# Substitutions in a minibinder against a Vibrio phosphonate regulator

The target was the 2-aminoethylphosphonate uptake and metabolism regulator from Vibrio, possibly just one domain of it.

Target sequence: MAKLQNRVPKTELVRARSILATKQASELLDLPPFSDVFHIERVRYLEDRPVVYVTNYIRPEMVPTLLENDLTQSLTDLYREQFGLVYCQTRYRVSTTSLLGEMAQALRATAGSPAMLVERLNYDQDGNLIDCDLEYWRHDALSIESLATLKR

Starting minibinder: VTATVDEDDFERAVGADEAGARDSFTFTVTDGDRVVPFTMTVDFGADEVTVTARPDDGFQVLIVEEPRSEARRALEQAALAAQVYVFNQ

Modelled complex:
């Protein structure tokens, strides 16, 4: 657990299942037609407020018994502890999107509200693609603070 | 969760926009009392810019790749990636 923090992020499982890869999953994971993928959807909270809706598409051959576990825990820890897999490289793409339907409701946001979509492709220690993640962040959960300094 | 960057580092890195140019600098991500140092590396290729963020105390490399014309955006996305990494720890 996160021993160094006074708060532990809460994670709620929305659903977890094995499905035939959607077009989105197939394109992100570069899968042949009719491939199976694990599809996990979770909501993560900061201090009882939902901040991100996470969709994971995972190659089942990398983590065959994954769905038998408690999926509210850290998937990164699960990957390491049960499958000997670690994320070594992660490729990111960030864009703006709108929250709709179940995601808007889960994030306690008005449908159509702006969000950041963070797409992640995660690779293991051997360069094998493990999964891709689509994270829908409330826009107020992340910020960049720039510091300007007078030279000399 | 906040990423704190030195604007002069961003401006210098973006301004070196030339194939083969490479720059590195540090920045931090703060989540409550937790402060995590990162190193950002910017590499200009012929058509793309690749920006990596690496936590100084970790091994995972966070990678953003964009067209060269979007170098500033790539730097900002790498800072956001670092924030996402820290939140997920």
């Amino acid at each position: 657990m996160a021993k160094l923090q006074n708060r532990v992020p809460k994670t709620e499982l929305v659903r977890a299942r094995s499905i035939l890869a959607t077009k989105q999953a197939s394109e992100l994971l570069d899968l042949p037609p009719f491939s199976d993928v694990f599809h996990i959807e979770r909501v993560r909270y900061l201090e009882d407020r939902p901040v991100v809706y996470v969709t994971n598409y995972i190659r089942p051959e990398m983590v065959p018994t994954l769905l038998e576990n408690d999926l509210t825990q850290s998937l990164t820890d699960l990957y390491r502890e049960q499958f000997g897999l670690v994320y070594c490289q992660t490729r990111y793409r960030v864009s703006t999107t709108s929250l709709l339907g179940e995601m808007a409701q889960a994030l306690r946001a008005t449908a159509g509200s702006p969000a950041m979509l963070v797409e992640r492709l995660n690779y293991d220690q051997d360069g094998n693609l493990i999964d891709c993640d689509l994270e829908y962040w409330r826009h107020d959960a992340l910020s960049i603070e720039s510091l300007a300094t007078l030279k000399r | 969760v906040t990423a704190t960057v030195d604007e002069d580092d961003f401006e210098r890195a973006v301004g070196a926009d030339e194939a083969g140019a490479r720059d590195s600098f540090t920045f931090t991500v703060t989540d409550g009392d937790r402060v995590v140092p990162f190193t950002m590396t910017v590499d200009f290729g012929a058509d793309e810019v690749t920006v990596t963020a690496r936590p100084d105390d970790g091994f995972q490399v966070l990678i953003v790749e964009e067209p060269r014309s979007e170098a500033r955006r790539a730097l900002e996305q790498a800072a956001l990636a670092a924030q996402v990494y820290v939140f997920n720890q």

All structures and outcomes here were computed rather than measured, so real binding may differ.

## L80→M

This substitution was predicted to leave binding about the same. In the binder's second helix, L80 rested against target M116 and I144. Methionine kept those contacts and also reached V94, but exchanging one medium-sized hydrophobic side chain for another apparently mattered little. The starting design remained the template, the sequence on which the next variant was built.

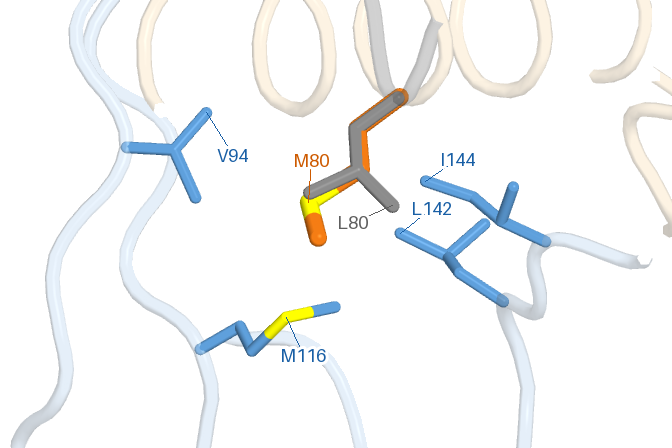
L80→M is shown with target V94, M116, L142 and I144, with the old side chain gray, the new one orange and target residues blue. Each close-up shows one of several predicted models, with close polar atoms joined by dashes; only those that persist from model to model count as bonds in the text.

## D8→K + I63→Q

Together, these were predicted to weaken binding greatly, and neither was kept. D8, in the binder's first helix, had formed a salt bridge with target K151, whereas lysine found no stable partner. On the fifth strand, Q63 preserved the backbone hydrogen bonds to target T90 and Y92 and still lay against R91, but replaced isoleucine's packing against Q89 with a hydrogen bond.

Binder V5, L80 and V84 also lost contacts. Either the charge reversal or the more polar strand residue could have been responsible.

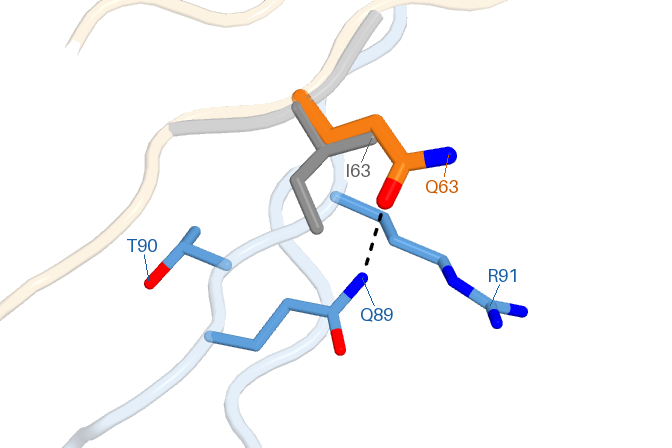
I63→Q is shown with target Q89, T90 and R91.

## V5→I

Predicted binding was essentially unchanged, so the template stayed. V5, on the binder's first strand, made backbone hydrogen bonds to target E145 and L147 while its side chain met I144 and S146. Isoleucine retained only the backbone bonds, though binder E76 and L80 gained contacts elsewhere. Both side chains are beta-branched and suit a strand, which may explain the tolerance.

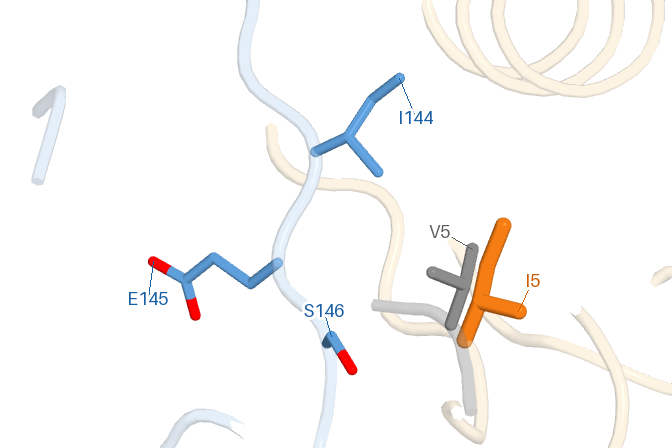
V5→I is shown with target I144, E145 and S146.

## T4→R + N88→H

This pair was predicted to strengthen binding and became the new template. On the binder's first strand, T4 had leaned against target L147; arginine instead formed a salt bridge with E145. In the second helix, N88 had hydrogen-bonded to target R44. Histidine bonded to both R44 and E135 and laid its ring against them.

Histidine can donate and accept hydrogen bonds, a plausible fit for these oppositely charged partners. Neither substitution was tried alone, so the credit could not be divided.

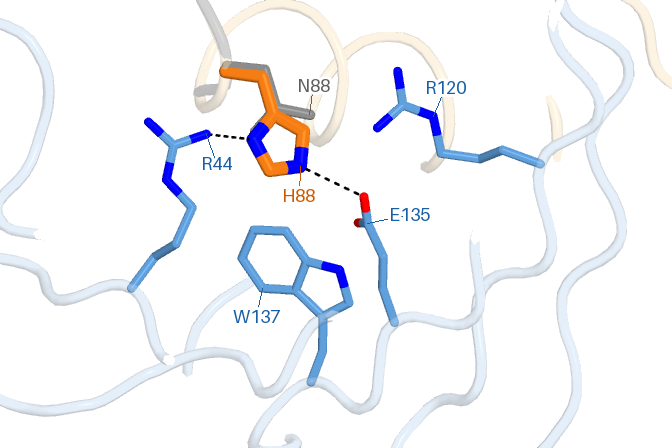
N88→H is shown with target R44, R120, E135 and W137.

## V61→T

Threonine here made no appreciable difference to predicted binding and was not adopted. Position 61, on the binder's fifth strand, hydrogen-bonded through its backbone to target C88 and T90 both before and after. Threonine has nearly the shape of valine, and its hydroxyl probably had little bearing on that pairing.

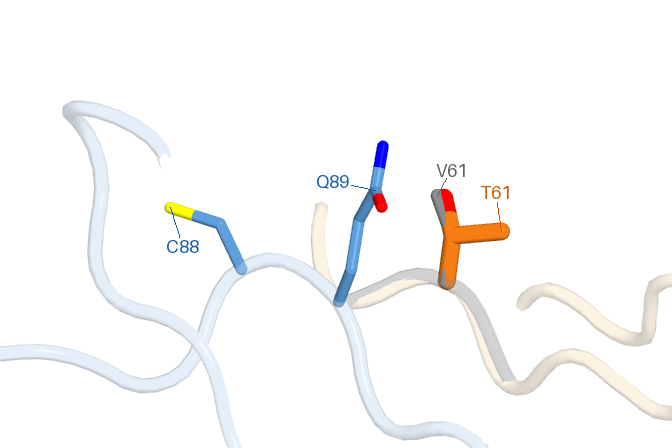
V61→T is shown with target C88 and Q89.

## F59→D + I63→V

Binding was predicted to hold steady with this pair, which left the template as it was. In this template, the binder's loop residue F59 only grazed target Y87 and C88, and aspartate just brushed C88, so there was seemingly little to lose. V63 reproduced isoleucine's side-chain contacts with target Q89 and R91 and its backbone bonds to T90 and Y92. A smaller branched hydrophobic residue appeared sufficient there.

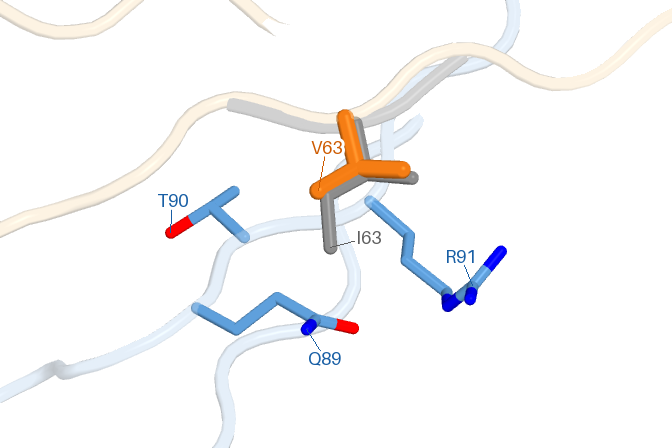
I63→V is shown with target Q89, T90 and R91.

## E7→V + D8→Y

These neighboring substitutions were predicted neither to strengthen nor to weaken binding, and were dropped. In the binder's first helix, E7 had touched target A148. Valine kept that contact and added packing and a backbone hydrogen bond with L147. D8 only skimmed A148 in this template, while tyrosine settled against A148 and R152. Losses at binder V1 and V5 may have offset those gains.

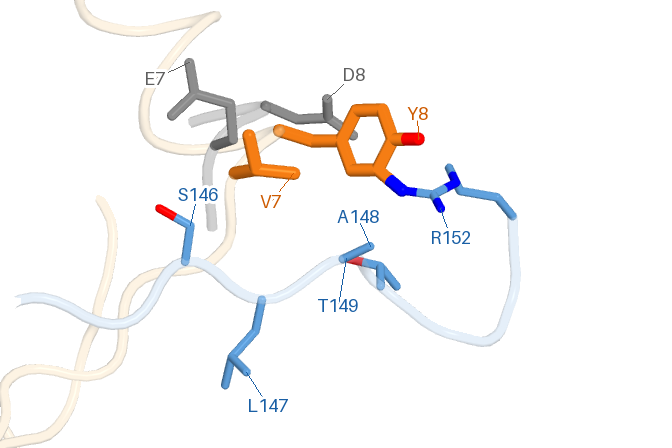
E7→V + D8→Y is shown with target S146, L147, A148, T149 and R152.

## V61→I

The predicted effect on binding was negligible, and V61 was retained. Isoleucine made the same backbone hydrogen bonds to target C88 and T90, with no new side-chain packing. As with threonine, the binder's strand seemed to accept another beta-branched residue without benefiting from it.

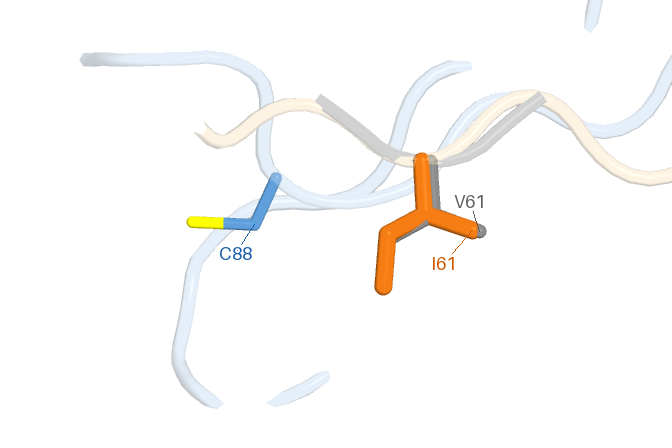
V61→I is shown with target C88.

## L80→Y

Tyrosine was predicted to strengthen binding, and it joined R4 and H88 in the template. Where binder L80 had contacted target M116 and I144, Y80 extended across V94, M116, L142, S143 and I144. A salt bridge also appeared between binder D33 and target K3.

The broad ring probably covered this mostly hydrophobic patch, which spans several target strands, more fully than leucine. Reaching V94 alone seemed insufficient, since methionine had done that without benefit.

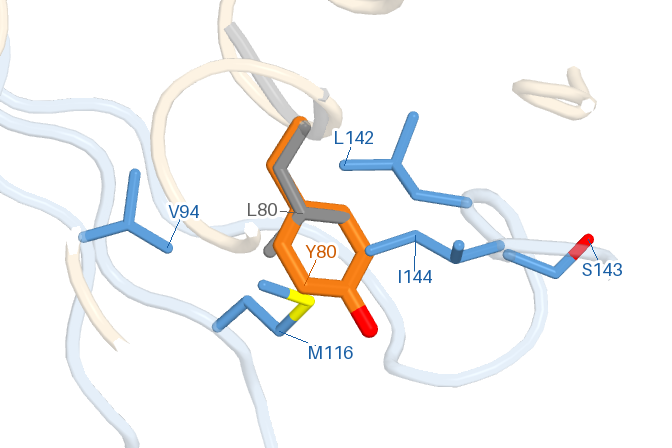
L80→Y is shown with target V94, M116, L142, S143 and I144.

## Q83→E

This variant was predicted to bind about as well as the template and did not replace it. In the binder's second helix, glutamate lay against target L142 and hydrogen-bonded to the backbone of S143, just as glutamine had. Their matching length probably explained the tolerance. The D33 salt bridge to target K3 disappeared at no evident cost, suggesting that it contributed little.

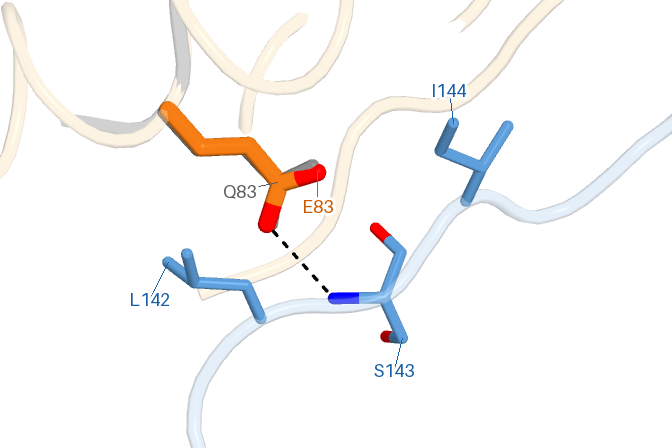
Q83→E is shown with target L142, S143 and I144.

## E7→Q + Y80→I

No clear shift in binding was predicted for this combination, so the template kept E7 and Y80. Binder Q7 touched target A148 as glutamate had. I80 held on to target V94 and M116 but gave up L142, S143 and I144, and binder V5 and E76 also lost I144.

The contacts did not explain why this cost so little. Tyrosine's wider coverage was therefore apparently not the only way to serve this patch.

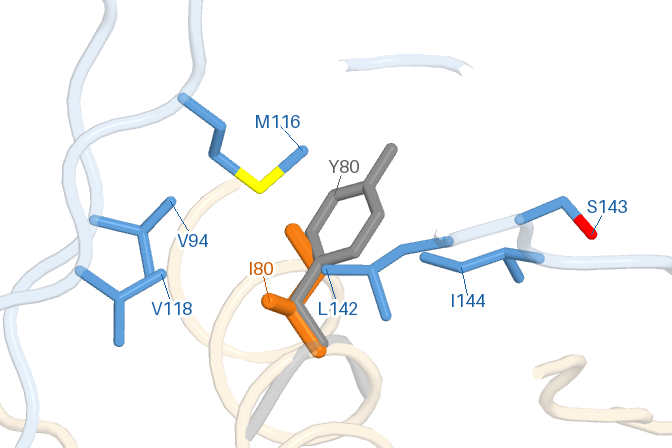
Y80→I is shown with target V94, M116, V118, L142, S143 and I144.

## F59→M + Q83→D

This variant was predicted to weaken binding and was discarded. In this template, binder F59 nestled against target V86 and C88, while methionine made only glancing contact with C88. D83 kept the hydrogen bond to the target's S143 backbone but lost L142, and binder F87 lost target L46.

Aspartate is a carbon shorter than the tolerated glutamate, so insufficient reach was a plausible cause. The lost aromatic packing at position 59 could equally have contributed.

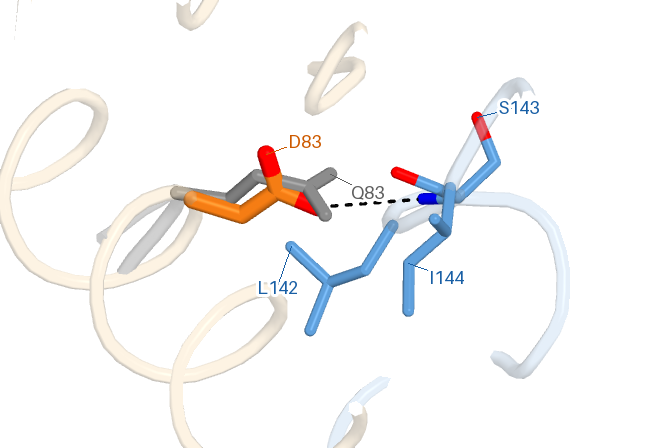
Q83→D is shown with target L142, S143 and I144.

## T2→Y + D31→E

Predicted binding stayed level, and neither substitution was carried forward. On the binder's first strand, T2 had hydrogen-bonded to target S143. Tyrosine traded that bond for packing against S143 and E145, perhaps an even exchange. On the second strand, D31 had no persistent target contact in this template, and the longer glutamate scarcely reached target L46.

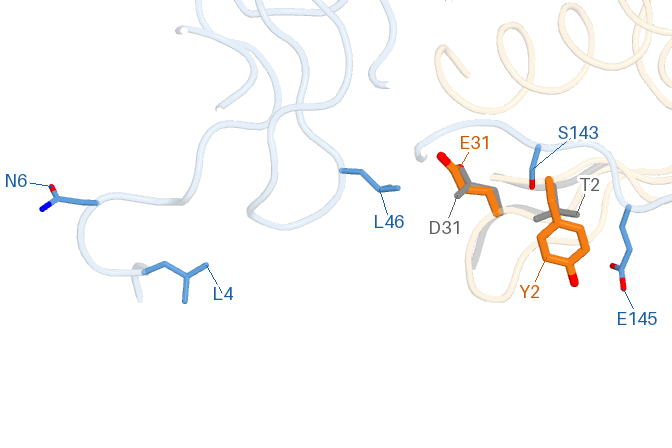
T2→Y + D31→E is shown with target L4, N6, L46, S143 and E145.

## V61→R + L62→V

Binding was predicted to weaken sharply, so the template was retained. On the binder's fifth strand, R61 kept the backbone bonds to target C88 and T90 and added a hydrogen bond to Q89. V62 still touched target Y92, as leucine had, and binder E65 gained a salt bridge with target R91.

These contacts offered little explanation for the drop. Arginine lacks the beta branch shared by the tolerated residues at 61, and valine may have covered Y92 less well, but neither idea was tested separately.

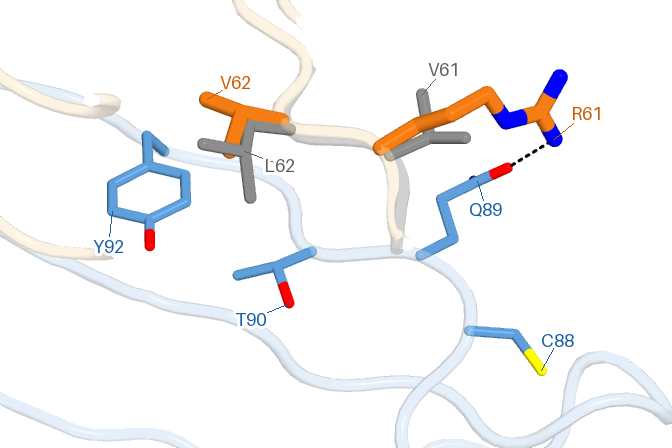
V61→R + L62→V is shown with target C88, Q89, T90 and Y92.

## E7→Q

Taken alone, this substitution was predicted to have little effect on binding and was not kept. Binder E7 had rested against target A148, while glutamine only brushed S146, L147 and A148. With no salt bridge at stake, the charge seemed dispensable. That also made it less likely that Q7 had masked a penalty from Y80→I earlier.

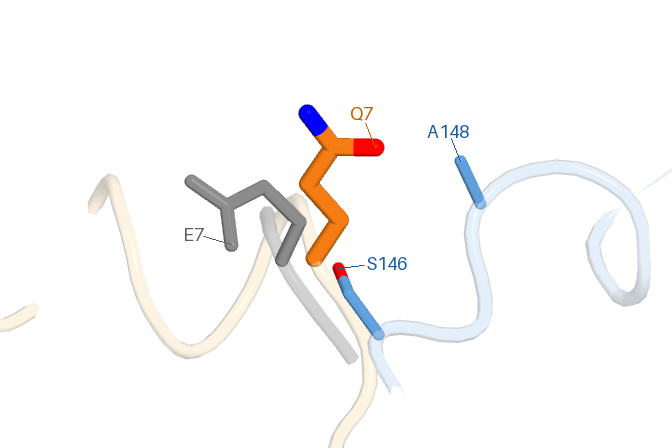
E7→Q is shown with target S146 and A148.

## V64→L

Leucine was predicted to weaken binding, and valine stayed. V64, on the binder's fifth strand, had hardly reached target Y92, whereas L64 pressed against it. Binder E65 gained a salt bridge with target R91, but Y80 lost its contact with target V94. The larger side chain may have crowded the area around Y92 and shifted the helix, although this was only an inference.

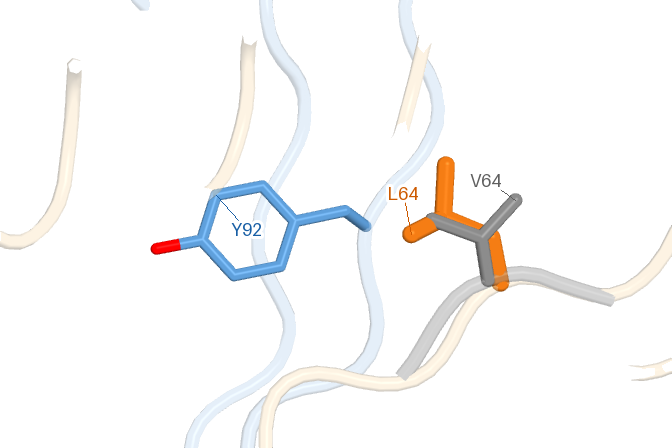
V64→L is shown with target Y92.

## A3→W

Weaker binding was predicted for this substitution, which was set aside. A3, on the binder's first strand, had made backbone hydrogen bonds to target S143 and E145. Tryptophan gained packing against I144 but lost the S143 bond. On either side, binder V1 lost its backbone bond to target A141, and V5 its bond to E145. The bulky ring probably pried the paired strands apart.

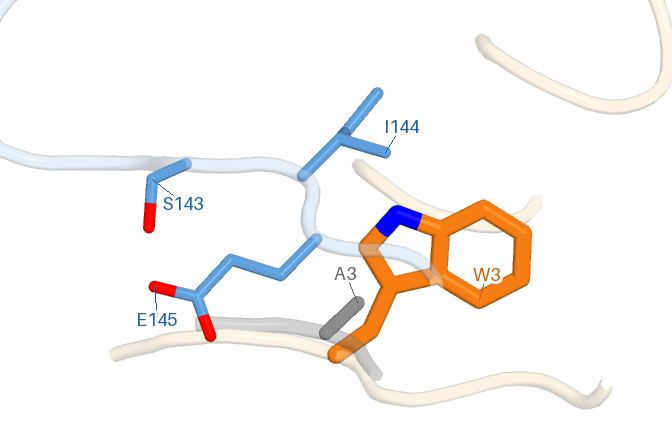
A3→W is shown with target S143, I144 and E145.

## T2→S + A81→I

The pair was predicted to weaken binding substantially and was not adopted. Binder S2 contacted and hydrogen-bonded to target E145, in place of threonine's bond to S143. In the second helix, I81 touched target Y92 as alanine had, but binder V84 lost Y92 and Y80 lost V94.

Isoleucine may have wedged the helix away from the target. That reading fitted the earlier tolerance for losing the T2 hydrogen bond, though serine's effect was not isolated.

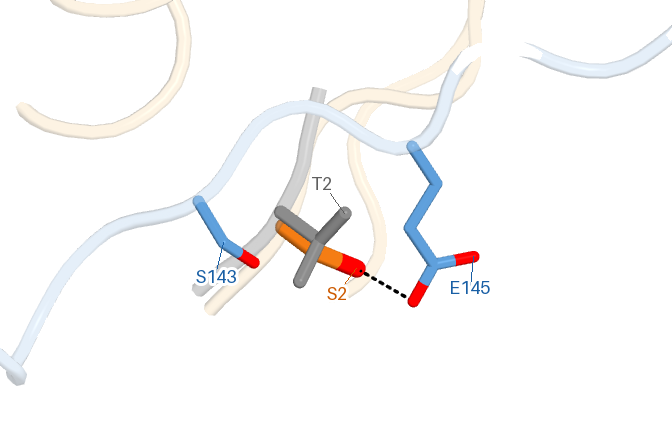
T2→S is shown with target S143 and E145.

## The final design and what the predictions favored

The best design carried T4→R + L80→Y + N88→H. It was predicted to bind more strongly than the starting minibinder, and its interface was modelled with confidence.

Final sequence: VTARVDEDDFERAVGADEAGARDSFTFTVTDGDRVVPFTMTVDFGADEVTVTARPDDGFQVLIVEEPRSEARRALEQAAYAAQVYVFHQ

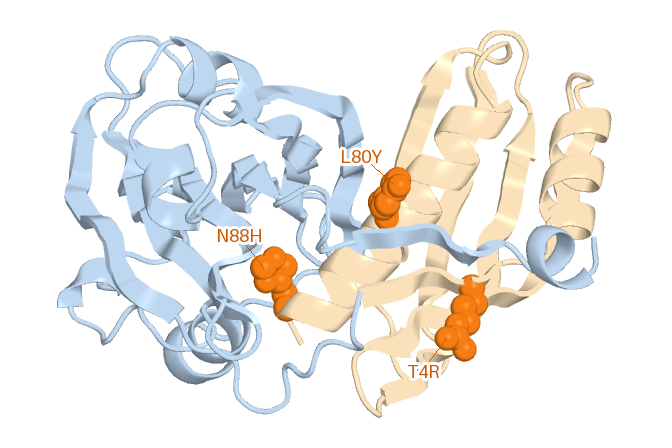
The final complex is shown with the target pale blue, the binder pale orange and the side chains that differ from the start as orange spheres.

The predictions favored a binder that paired with the target's strands on either side of a helix. Binder V1, A3 and V5 made backbone bonds along target A141 to L147, while V61 and I63 did so along C88 to Y92. Position 3 suited a small side chain, and beta-branched residues served at 5, 61 and 63.

The second helix supplied hydrophobic coverage. Tyrosine was favored over leucine at 80, though isoleucine did comparably alongside Q7. Binder A81 and V84 met target Y92, V84 and F87 met W137, and glutamine or glutamate at 83 reached L142. Among polar contacts, the predictions favored R4 and H88 as a pair, facing target E145 and R44/E135 respectively.

The clearest substitutions to avoid were tryptophan at 3 and leucine at 64, each predicted to weaken binding despite added packing. D8→K + I63→Q, V61→R + L62→V and T2→S + A81→I were strongly disfavored as pairs, and F59→M + Q83→D less so. Overall, the predictions favored added contact only where the strand pairing and the helix's fit stayed intact.